# Antibody recognition of acyl carrier protein

Target, acyl carrier protein: MNTLTLAELIAQLQQAFAGFLGMDPAEVNPNASIKELGMDSLTAVELAIDIEDRLGVSLFLTDFTGRETIAGLAASFLEERVA

Starting antibody Fv, with VH and VL each numbered sequentially: VH: EVQLVQSGAEVKKPGASVKVSCKASGYTFTYFEMYWVRQAPGQGLEWIGEINPYNSNTNFNEKFKSRATLTVDTSTSTAYLELSSLRSEDTAVYYCARGGWFRYWGQGTLVTVSS VL: DIQMTQSPSSLSASVGDRVTITCKASQNVGSLLAWFQQKPGKAPKGLIRSASKLQSGVPSRFSGSGSGTDFTLTISSLQPEDFATYYCQQLFSDPLTFGQGTKVEIK

The two are predicted to dock like this:
């Protein structure tokens, strides 16, 4: 279990997305939508599994609509964890 | 607490334009898209479009694309819908809703178009 | 455009009843389906996301199921505050579309 800050979670998500997109993590814009980053919903499911393994926590990210941004996903995760 | 507070009711004549505001609080405004949805009296819900507040990129229901404009002011965390060339069938309650599965909605803004 | 058809369009029920509402998509939407509750004069309120995941603060008597084209919202024991109109919504493709609504009324 990790107590991640928002910034740390954004960075972890950037790395995960970069791996699936074949991009440099620094070039993954955390404010671009998943669709703008070129991610489809099938790939998003595979990515959600990788994120859960990487972060050691269960996430609700398995059902991406394509409209999410990395920053928004990180913020949503933290909103849910407070509950 | 996440809140979306919309501007007040409007009465317009056909051919006019209306601009509805939606002020966001309780979250980082640029992290979530803002959706706009309308509901005609006694009818269901109709998606108008969305805007990414970070870069102002928009996506529209084709039905509204020629008449709708979505903008944001990040300094005030406020989103705007402007609808032009109003007709009587545009009479509806207009809602803003936050990204992340339409989890949070504004209270609605009634726009009445009548001659 | 993906059409979302709810059944029934309205129903009458008593407090304590089990209520089931269905939503059918004209195309496969996977699990990208949400349910909303709306009371007269109020904005919709999110109930379910991703077909089956309960939104925070929503009572456990609400549940959702289904994937692909056929989805169900269930209220296991109807309460006085549950009399409302319910909408499904697909988030799979643009334009985002809602079902026509199901009005749940007091019997």
């Amino acid at each position: 279990m990790n107590t991640l800050t928002l910034a740390e979670l954004i960075a972890q998500l950037q790395q995960a997305f970069a791996g699936f997109l074949g991009m440099d993590p620094a070039e993954v814009n955390p404010n671009a939508s998943i669709k703008e980053l070129g991610m489809d919903s099938l790939t998003a499911v595979e990515l959600a599994i990788d994120i859960e393994d990487r972060l050691g926590v269960s996430l609700f990210l398995t059902d991406f609509t394509g409209r999410e941004t990395i920053a928004g996903l990180a913020a949503s995760f933290l909103e849910e964890r407070v509950a | 607490e996440v809140q979306l507070v919309q501007s007040g009711a409007e009465v317009k004549k056909p051919g006019a334009s209306v601009k509805v505001s939606c002020k966001a609080s309780g979250y980082t405004f640029t992290y979530f898209e803002m959706y706009w949805v309308r509901q005609a009296p006694g009818q269901g819900l109709e998606w108008i479009g969305e805007i990414n507040p970070y870069n102002s990129n928009t996506n529209f229901n084709e039905k509204f694309k020629s008449r709708a404009t979505l903008t944001v002011d990040t300094s005030t965390s406020t989103a705007y819908l402007e609808l032009s060339s109003l007709r009587s069938e545009d009479t509806a309650v207009y809602y803003c809703a936050r990204g992340g599965w339409f989890r949070y909605w504004g209270q609605g803004t009634l726009v009445t178009v009548s001659s | 455009d993906i059409q979302m058809t709810q059944s029934p369009s309205s129903l009458s029920a008593s407090v304590g009843d089990r209520v089931t509402i269905t939503c059918k998509a004209s195309q496969n939407v996977g699990s990208l389906l949400a349910w909303f509750q709306q009371k007269p004069g109020k904005a919709p309120k999110g109930l379910i996301r991703s077909a089956s995941k309960l939104q925070s603060g929503v009572p456990s008597r609400f549940s959702g199921s289904g994937s692909g084209t056929d989805f169900t919202l269930t209220i296991s024991s109807l309460q006085p505050e549950d009399f409302a109109t319910y909408y499904c919504q697909q988030l799979f493709s643009d334009p985002l579309t809602f079902g026509q609504g199901t009005k749940v009324e007091i019997k």

All structures and effects on binding described here were computed by a structure prediction model, not measured in a laboratory.

## The light-chain edge and the Arg67 site

The first variant carried VL S31W, replacing a CDR-L1 serine that had no lasting contact with the target. The predicted result was a wash, and the starting design remained the template. The tryptophan reached target Val45 and Phe64, but VH Glu33 and Tyr35 stopped packing against target Arg67. Although VH Tyr35 hydrogen-bonded to it instead, gains and losses apparently cancelled.

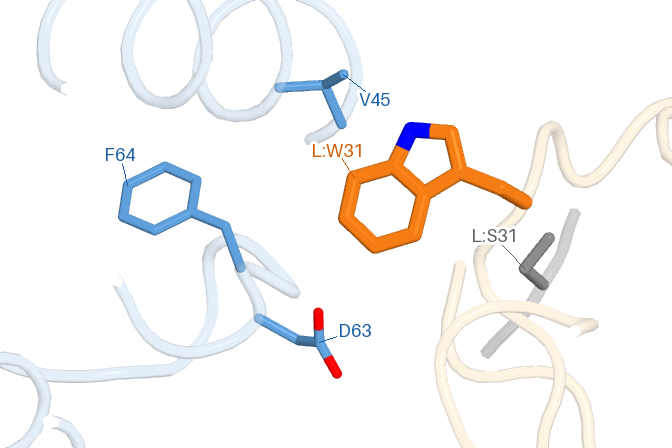
VL S31W near target Val45, Asp63 and Phe64, with the old side chain gray, the new one orange and target residues blue. Dashes in these pictures mark polar contacts in a single prediction; only those that persist from model to model count as bonds in the text.

VH E50D shortened a CDR-H2 glutamate that lay against target Arg67 and formed a salt bridge with it. The edit was expected to improve binding greatly, and this variant became the template. Aspartate kept both interactions, while VH Tyr54, Asn55 and Asn59 gained contacts with target Asn29, Glu36 and Arg67, respectively. The shorter acid probably let the whole loop settle closer, at the cost of VL Leu96's contact with the arginine.

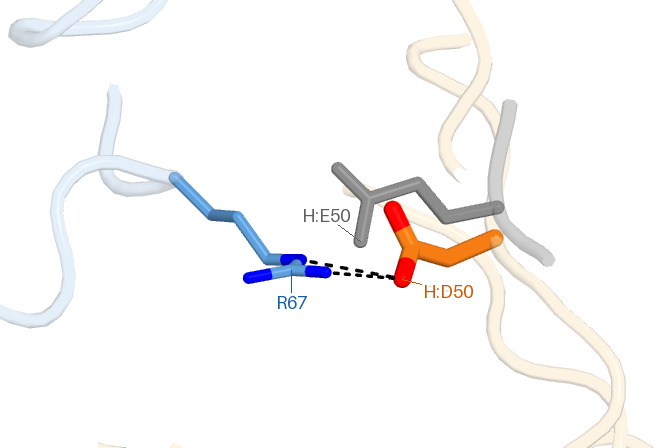
VH E50D beside target Arg67.

## The heavy-chain loops and the Thr65 patch

VH G100Y put a ring on a CDR-H3 glycine that only grazed target Ser76. Carrying it, the binder was predicted to attach far less firmly, and the edit was dropped. Tyrosine rested against that serine, but VH Asp50 and Asn59 lost their packing with target Arg67, suggesting that the bulk shifted the binder.

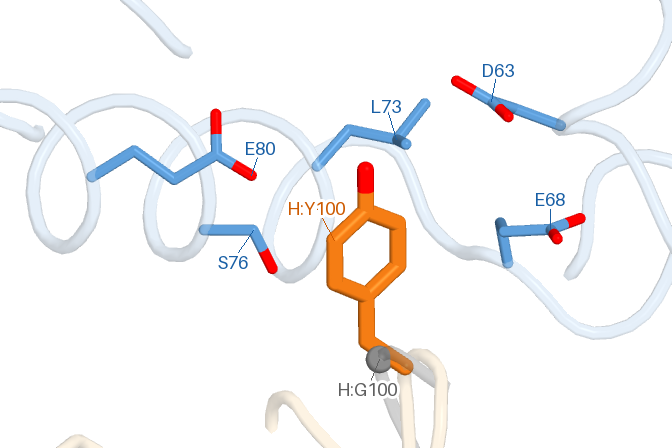
VH G100Y with target Asp63, Glu68, Ser76 and Glu80.

VH E33Q/F102L changed a glutamate that by now only brushed target Arg67 and a phenylalanine with no regular target contact. The pair was a probable improvement and became the template. VH Gln33 lay along the arginine and hydrogen-bonded to its backbone, while VH Leu102 stayed off the target. An amide can donate a hydrogen bond where a carboxylate cannot, which may explain the gain, though neither edit was tested alone.

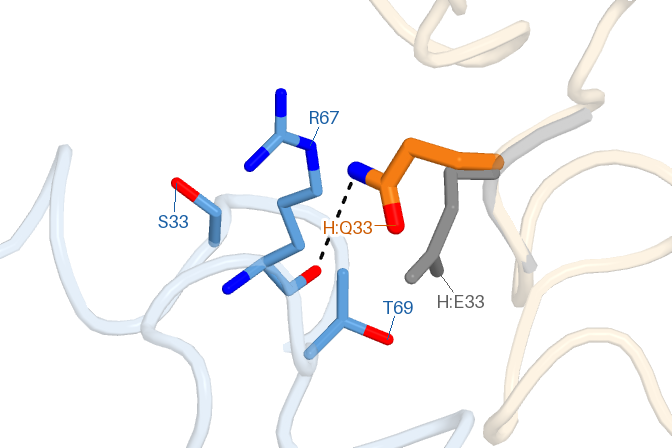
VH E33Q with target Ser33, Arg67 and Thr69.

In VH Y31W with VL L91V, the original tyrosine touched target Asn31 and Ala71 and hydrogen-bonded through its backbone to target Thr69; the leucine skimmed target Thr65. The edits were expected to weaken binding greatly and were discarded. Tryptophan reached target Leu6 and Ala75, and valine met target Thr65, but VH Trp101 and VL Leu32 left that threonine. The new contacts seemingly did not repay the disruption.

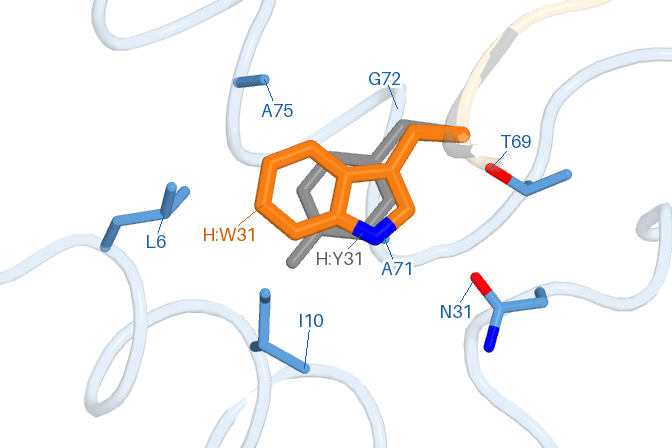
VH Y31W with target Leu6, Asn31, Thr69, Ala71 and Ala75.

VL L32H replaced a leucine resting on target Asp63 and Thr65. The modelled binder attached less firmly, so the template stood. Histidine turned toward target Phe64 and hydrogen-bonded to its backbone, leaving target Thr65, which VH Trp101 also lost. Nonpolar cover of the threonine appeared more valuable than the new bond.

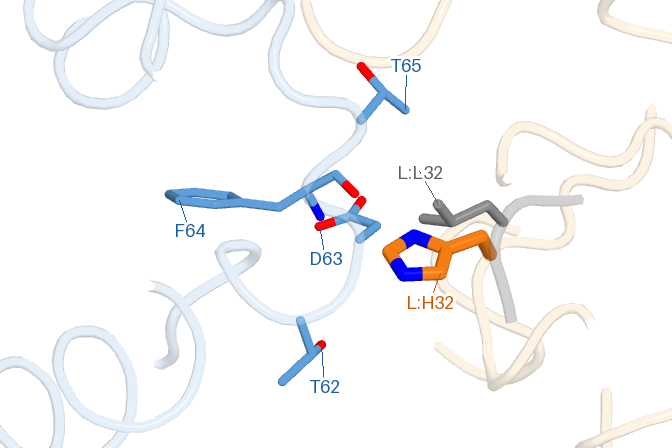
VL L32H with target Asp63, Phe64 and Thr65.

VH Y31L with VL S31E removed the tyrosine bound to target Asn31, Thr69 and Ala71, along with a serine just within reach of target Asp63. This was a probable impairment and was not kept. Leucine retained only target Ala71, and glutamate met target Thr62. Either the missing ring or the extra negative charge near target Asp63 could have been responsible.

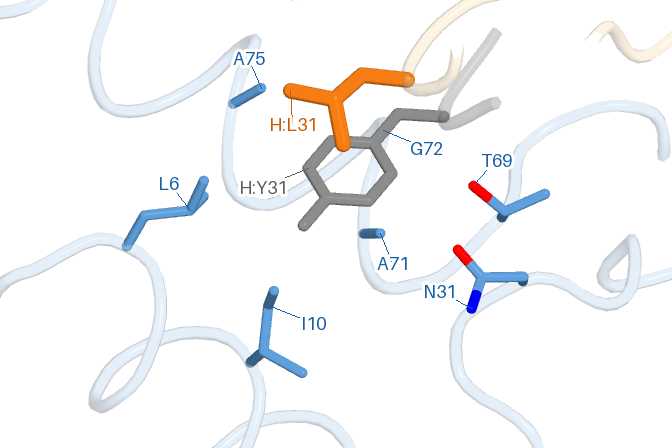
VH Y31L with target Asn31, Thr69 and Ala71.

VH Y35E exchanged a ring lying against target Arg67 for an acid. It was expected to weaken binding and was set aside. The glutamate hardly reached the arginine, and VH Gln33 and Asp50 lost their packing there. Opposite charge seemed a poor substitute for an aromatic wall around that side chain.

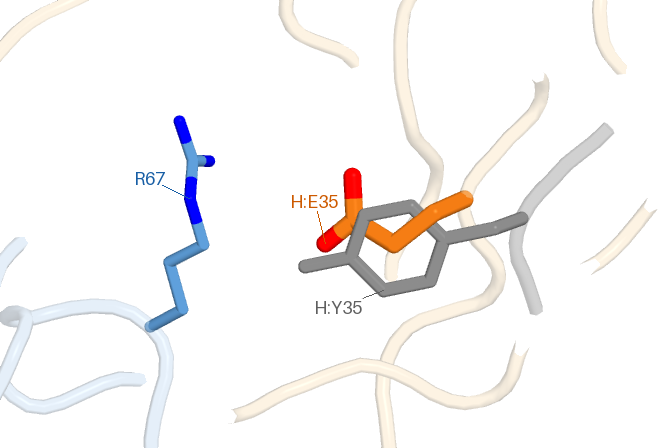
VH Y35E beside target Arg67.

VH F32R replaced a phenylalanine seated on helical target residues Gly72 and Ala75. Predicted attachment was far less firm, and the template was retained. The model found no reliable placement for the binder, so any explanation is tentative, but these small residues offer a flat ring a good surface and a charge no partner.

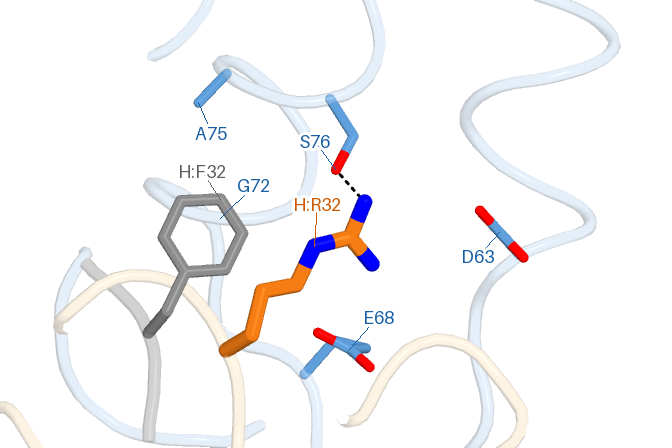
VH F32R with target Gly72, Ala75 and Ser76.

VH W101M with VL L96W altered the tryptophan covering target Thr65 and a leucine at the fringe of target Arg67. The pair was a probable impairment and went no further. Methionine moved to target Phe60, while the new tryptophan touched target Thr65 and Arg67 and VL Leu32 lost the threonine. A ring supplied from VL apparently did not replace the original arrangement.

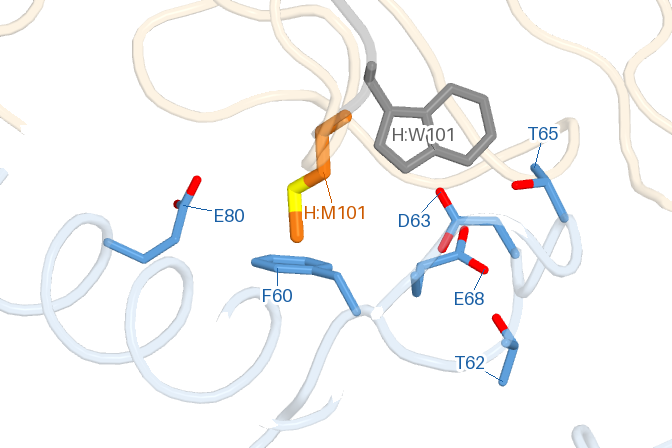
VH W101M with target Phe60, Asp63 and Thr65.

## The polar rim

VL R49S/S50H changed a framework arginine salt-bridged to target Glu80 and a serine lightly touching target Thr62 and Asp63. The edits were expected to weaken binding and were not adopted. Neither new residue engaged the target, and VH Gln33 lost its hydrogen bond. The missing charge pair was a plausible cause, though not an isolated one.

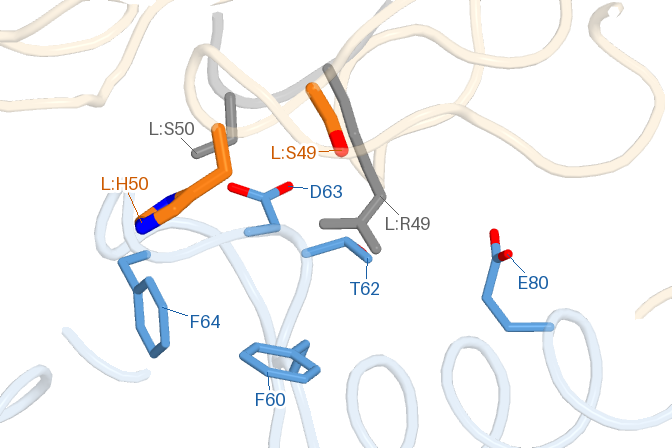
VL R49S/S50H with target Thr62, Asp63 and Glu80.

VH N57H with VL L91Y replaced an asparagine hydrogen-bonded to target Glu36 and the leucine bordering target Thr65. With both, the binder was predicted to hold far less firmly, leaving the template unchanged. Histidine made no sustained contact. Tyrosine met target Thr65, but VH Trp101 and VL Leu32 lost it, as in the valine variant. VL Leu91 may therefore help position those neighbours.

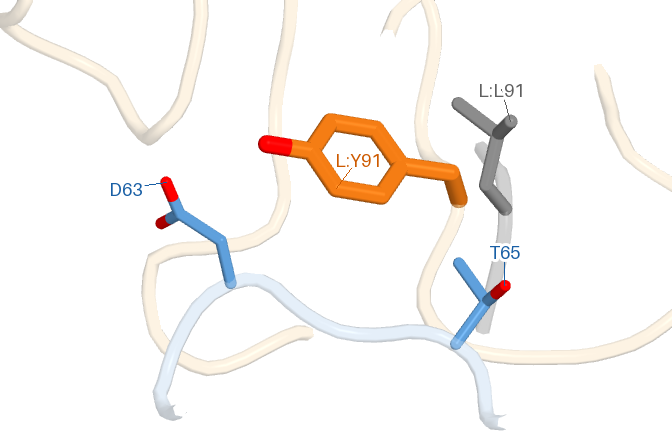
VL L91Y with target Asp63 and Thr65.

VH N52R lengthened an asparagine that hydrogen-bonded to the backbone of target Asn31. This was a probable severe impairment and was abandoned. No dependable binding geometry emerged; arginine may simply have been too long for a close approach to the backbone.

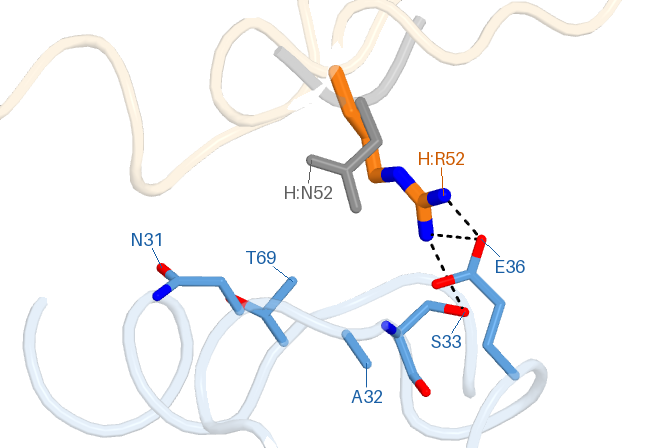
VH N52R with target Asn31, Ser33 and Glu36.

VH N57T/R103L removed the asparagine bonded to target Glu36 and an arginine salt-bridged to target Glu79. Binding was expected to weaken, so the template stayed. Threonine scarcely reached target Glu36, and leucine had no persistent contact. Each edit withdrew a partner from a target acid, and either could have mattered.

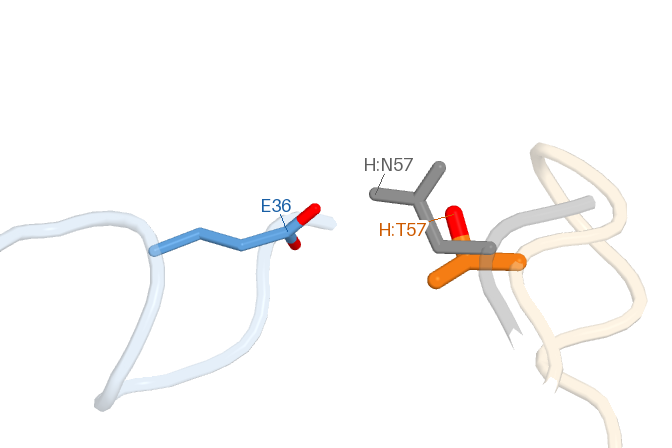
VH N57T beside target Glu36.

VL S50Y/D94Q changed the serine at the margin of target Thr62 and Asp63 and an aspartate salt-bridged to target Arg67. The variant was predicted to attach far less firmly and was discarded. Its position on the target was uncertain, leaving crowding by the ring and loss of the charge as possible causes.

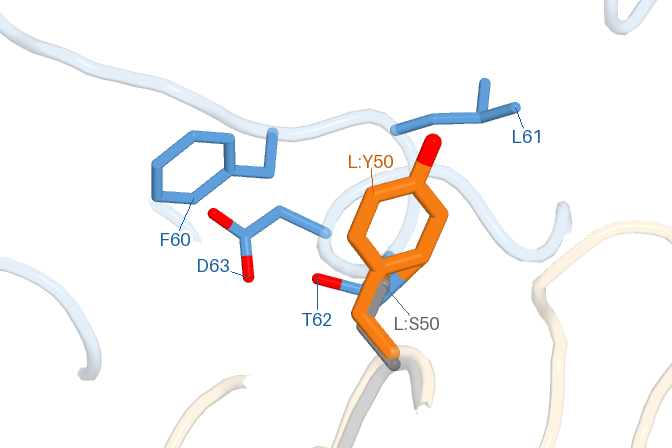
VL S50Y with target Phe60, Thr62 and Asp63.

## The Asn31 loop and the flank of Arg67

VH Y27F/N55V altered a tyrosine in glancing contact with target Glu79 and an asparagine hydrogen-bonded to target Glu36. The pair was a probable large impairment and was not carried forward. Phenylalanine remained peripheral, valine could not form the hydrogen bond, and VH Tyr54 lost target Asn29. The contacts pointed toward the valine without establishing it as the cause.

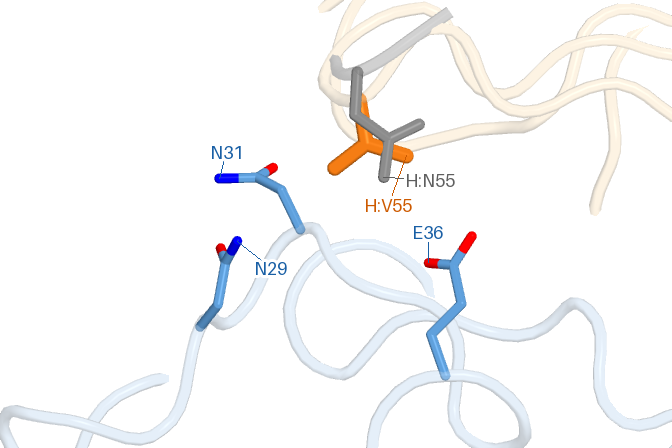
VH N55V with target Asn29, Asn31 and Glu36.

VH T30Y/Y54Q replaced a threonine that brushed target Asn31 and a tyrosine lying across target Asn29 and Asn31. The edits were expected to weaken binding sharply, and the template held. The complex could not be modelled with confidence, so it was unclear whether the added ring or the missing one mattered more.

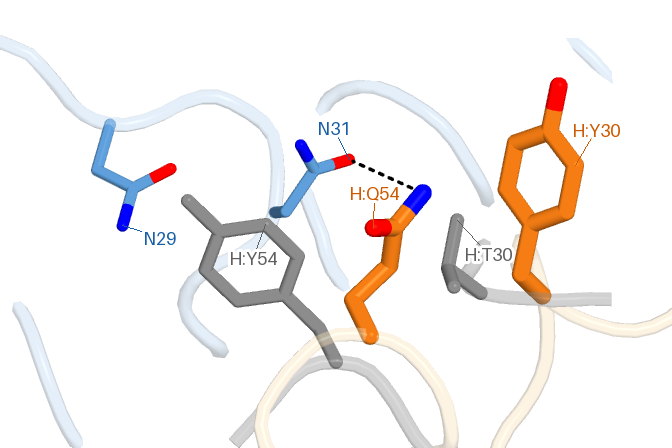
VH T30Y/Y54Q with target Asn29 and Asn31.

VL D94W replaced the CDR-L3 aspartate paired with target Arg67. Carrying it, the binder was predicted to attach far less firmly, and the edit was dropped. As with the variant containing glutamine here, no trustworthy complex emerged. Both lacked the negative charge, suggesting that the salt bridge mattered, although tryptophan's bulk may have contributed.

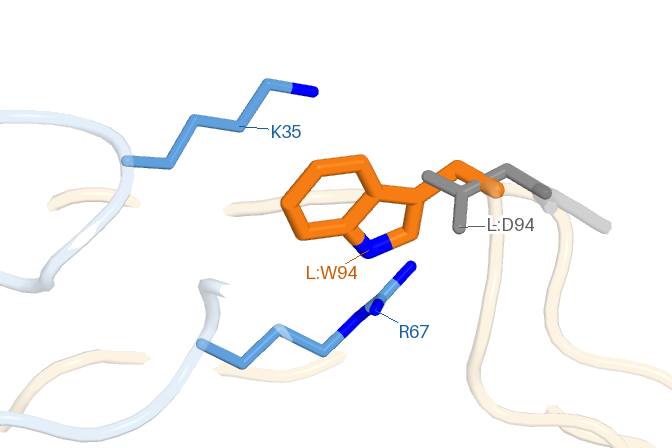
VL D94W with target Lys35 and Arg67.

## What the target favors

The best design carried VH E33Q/E50D/F102L. It was predicted to bind far better than the starting antibody, with moderate confidence in the modelled interface.

Final design: VH: EVQLVQSGAEVKKPGASVKVSCKASGYTFTYFQMYWVRQAPGQGLEWIGDINPYNSNTNFNEKFKSRATLTVDTSTSTAYLELSSLRSEDTAVYYCARGGWLRYWGQGTLVTVSS VL: DIQMTQSPSSLSASVGDRVTITCKASQNVGSLLAWFQQKPGKAPKGLIRSASKLQSGVPSRFSGSGSGTDFTLTISSLQPEDFATYYCQQLFSDPLTFGQGTKVEIK

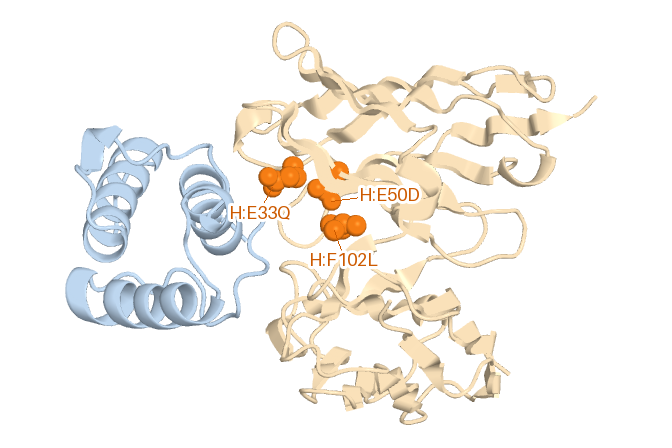
The final complex, with the target pale blue, the binder pale orange and the side chains changed from the start shown as orange spheres.

The predictions favor a binder that surrounds target Arg67 with short acids at VH 50 and VL 94, an aromatic ring at VH 35 and, less certainly, an amide at VH 33. They favor aromatic VH Phe32 and Tyr31 against the helix bearing target Ala71, Gly72 and Ala75, and nonpolar VH Trp101 and VL Leu32 over target Thr65.

At the rim, they favor compact hydrogen-bonding groups: VH Asn52 for the backbone of target Asn31, and VH Asn55 and Asn57 for target Glu36, with VH Tyr54 alongside. Target Glu79 and Glu80 appear to suit positive partners, supplied by VH Arg98, VH Arg103 and VL Arg49. Much of this evidence came from paired edits, so individual contributions remain uncertain.

The predictions argue against bulk at VH 52 or 100, charge at VH 32 or 35, and removal of the acid at VL 94. Added contacts brought no predicted benefit when they came at the expense of the packing around target Arg67 or Thr65.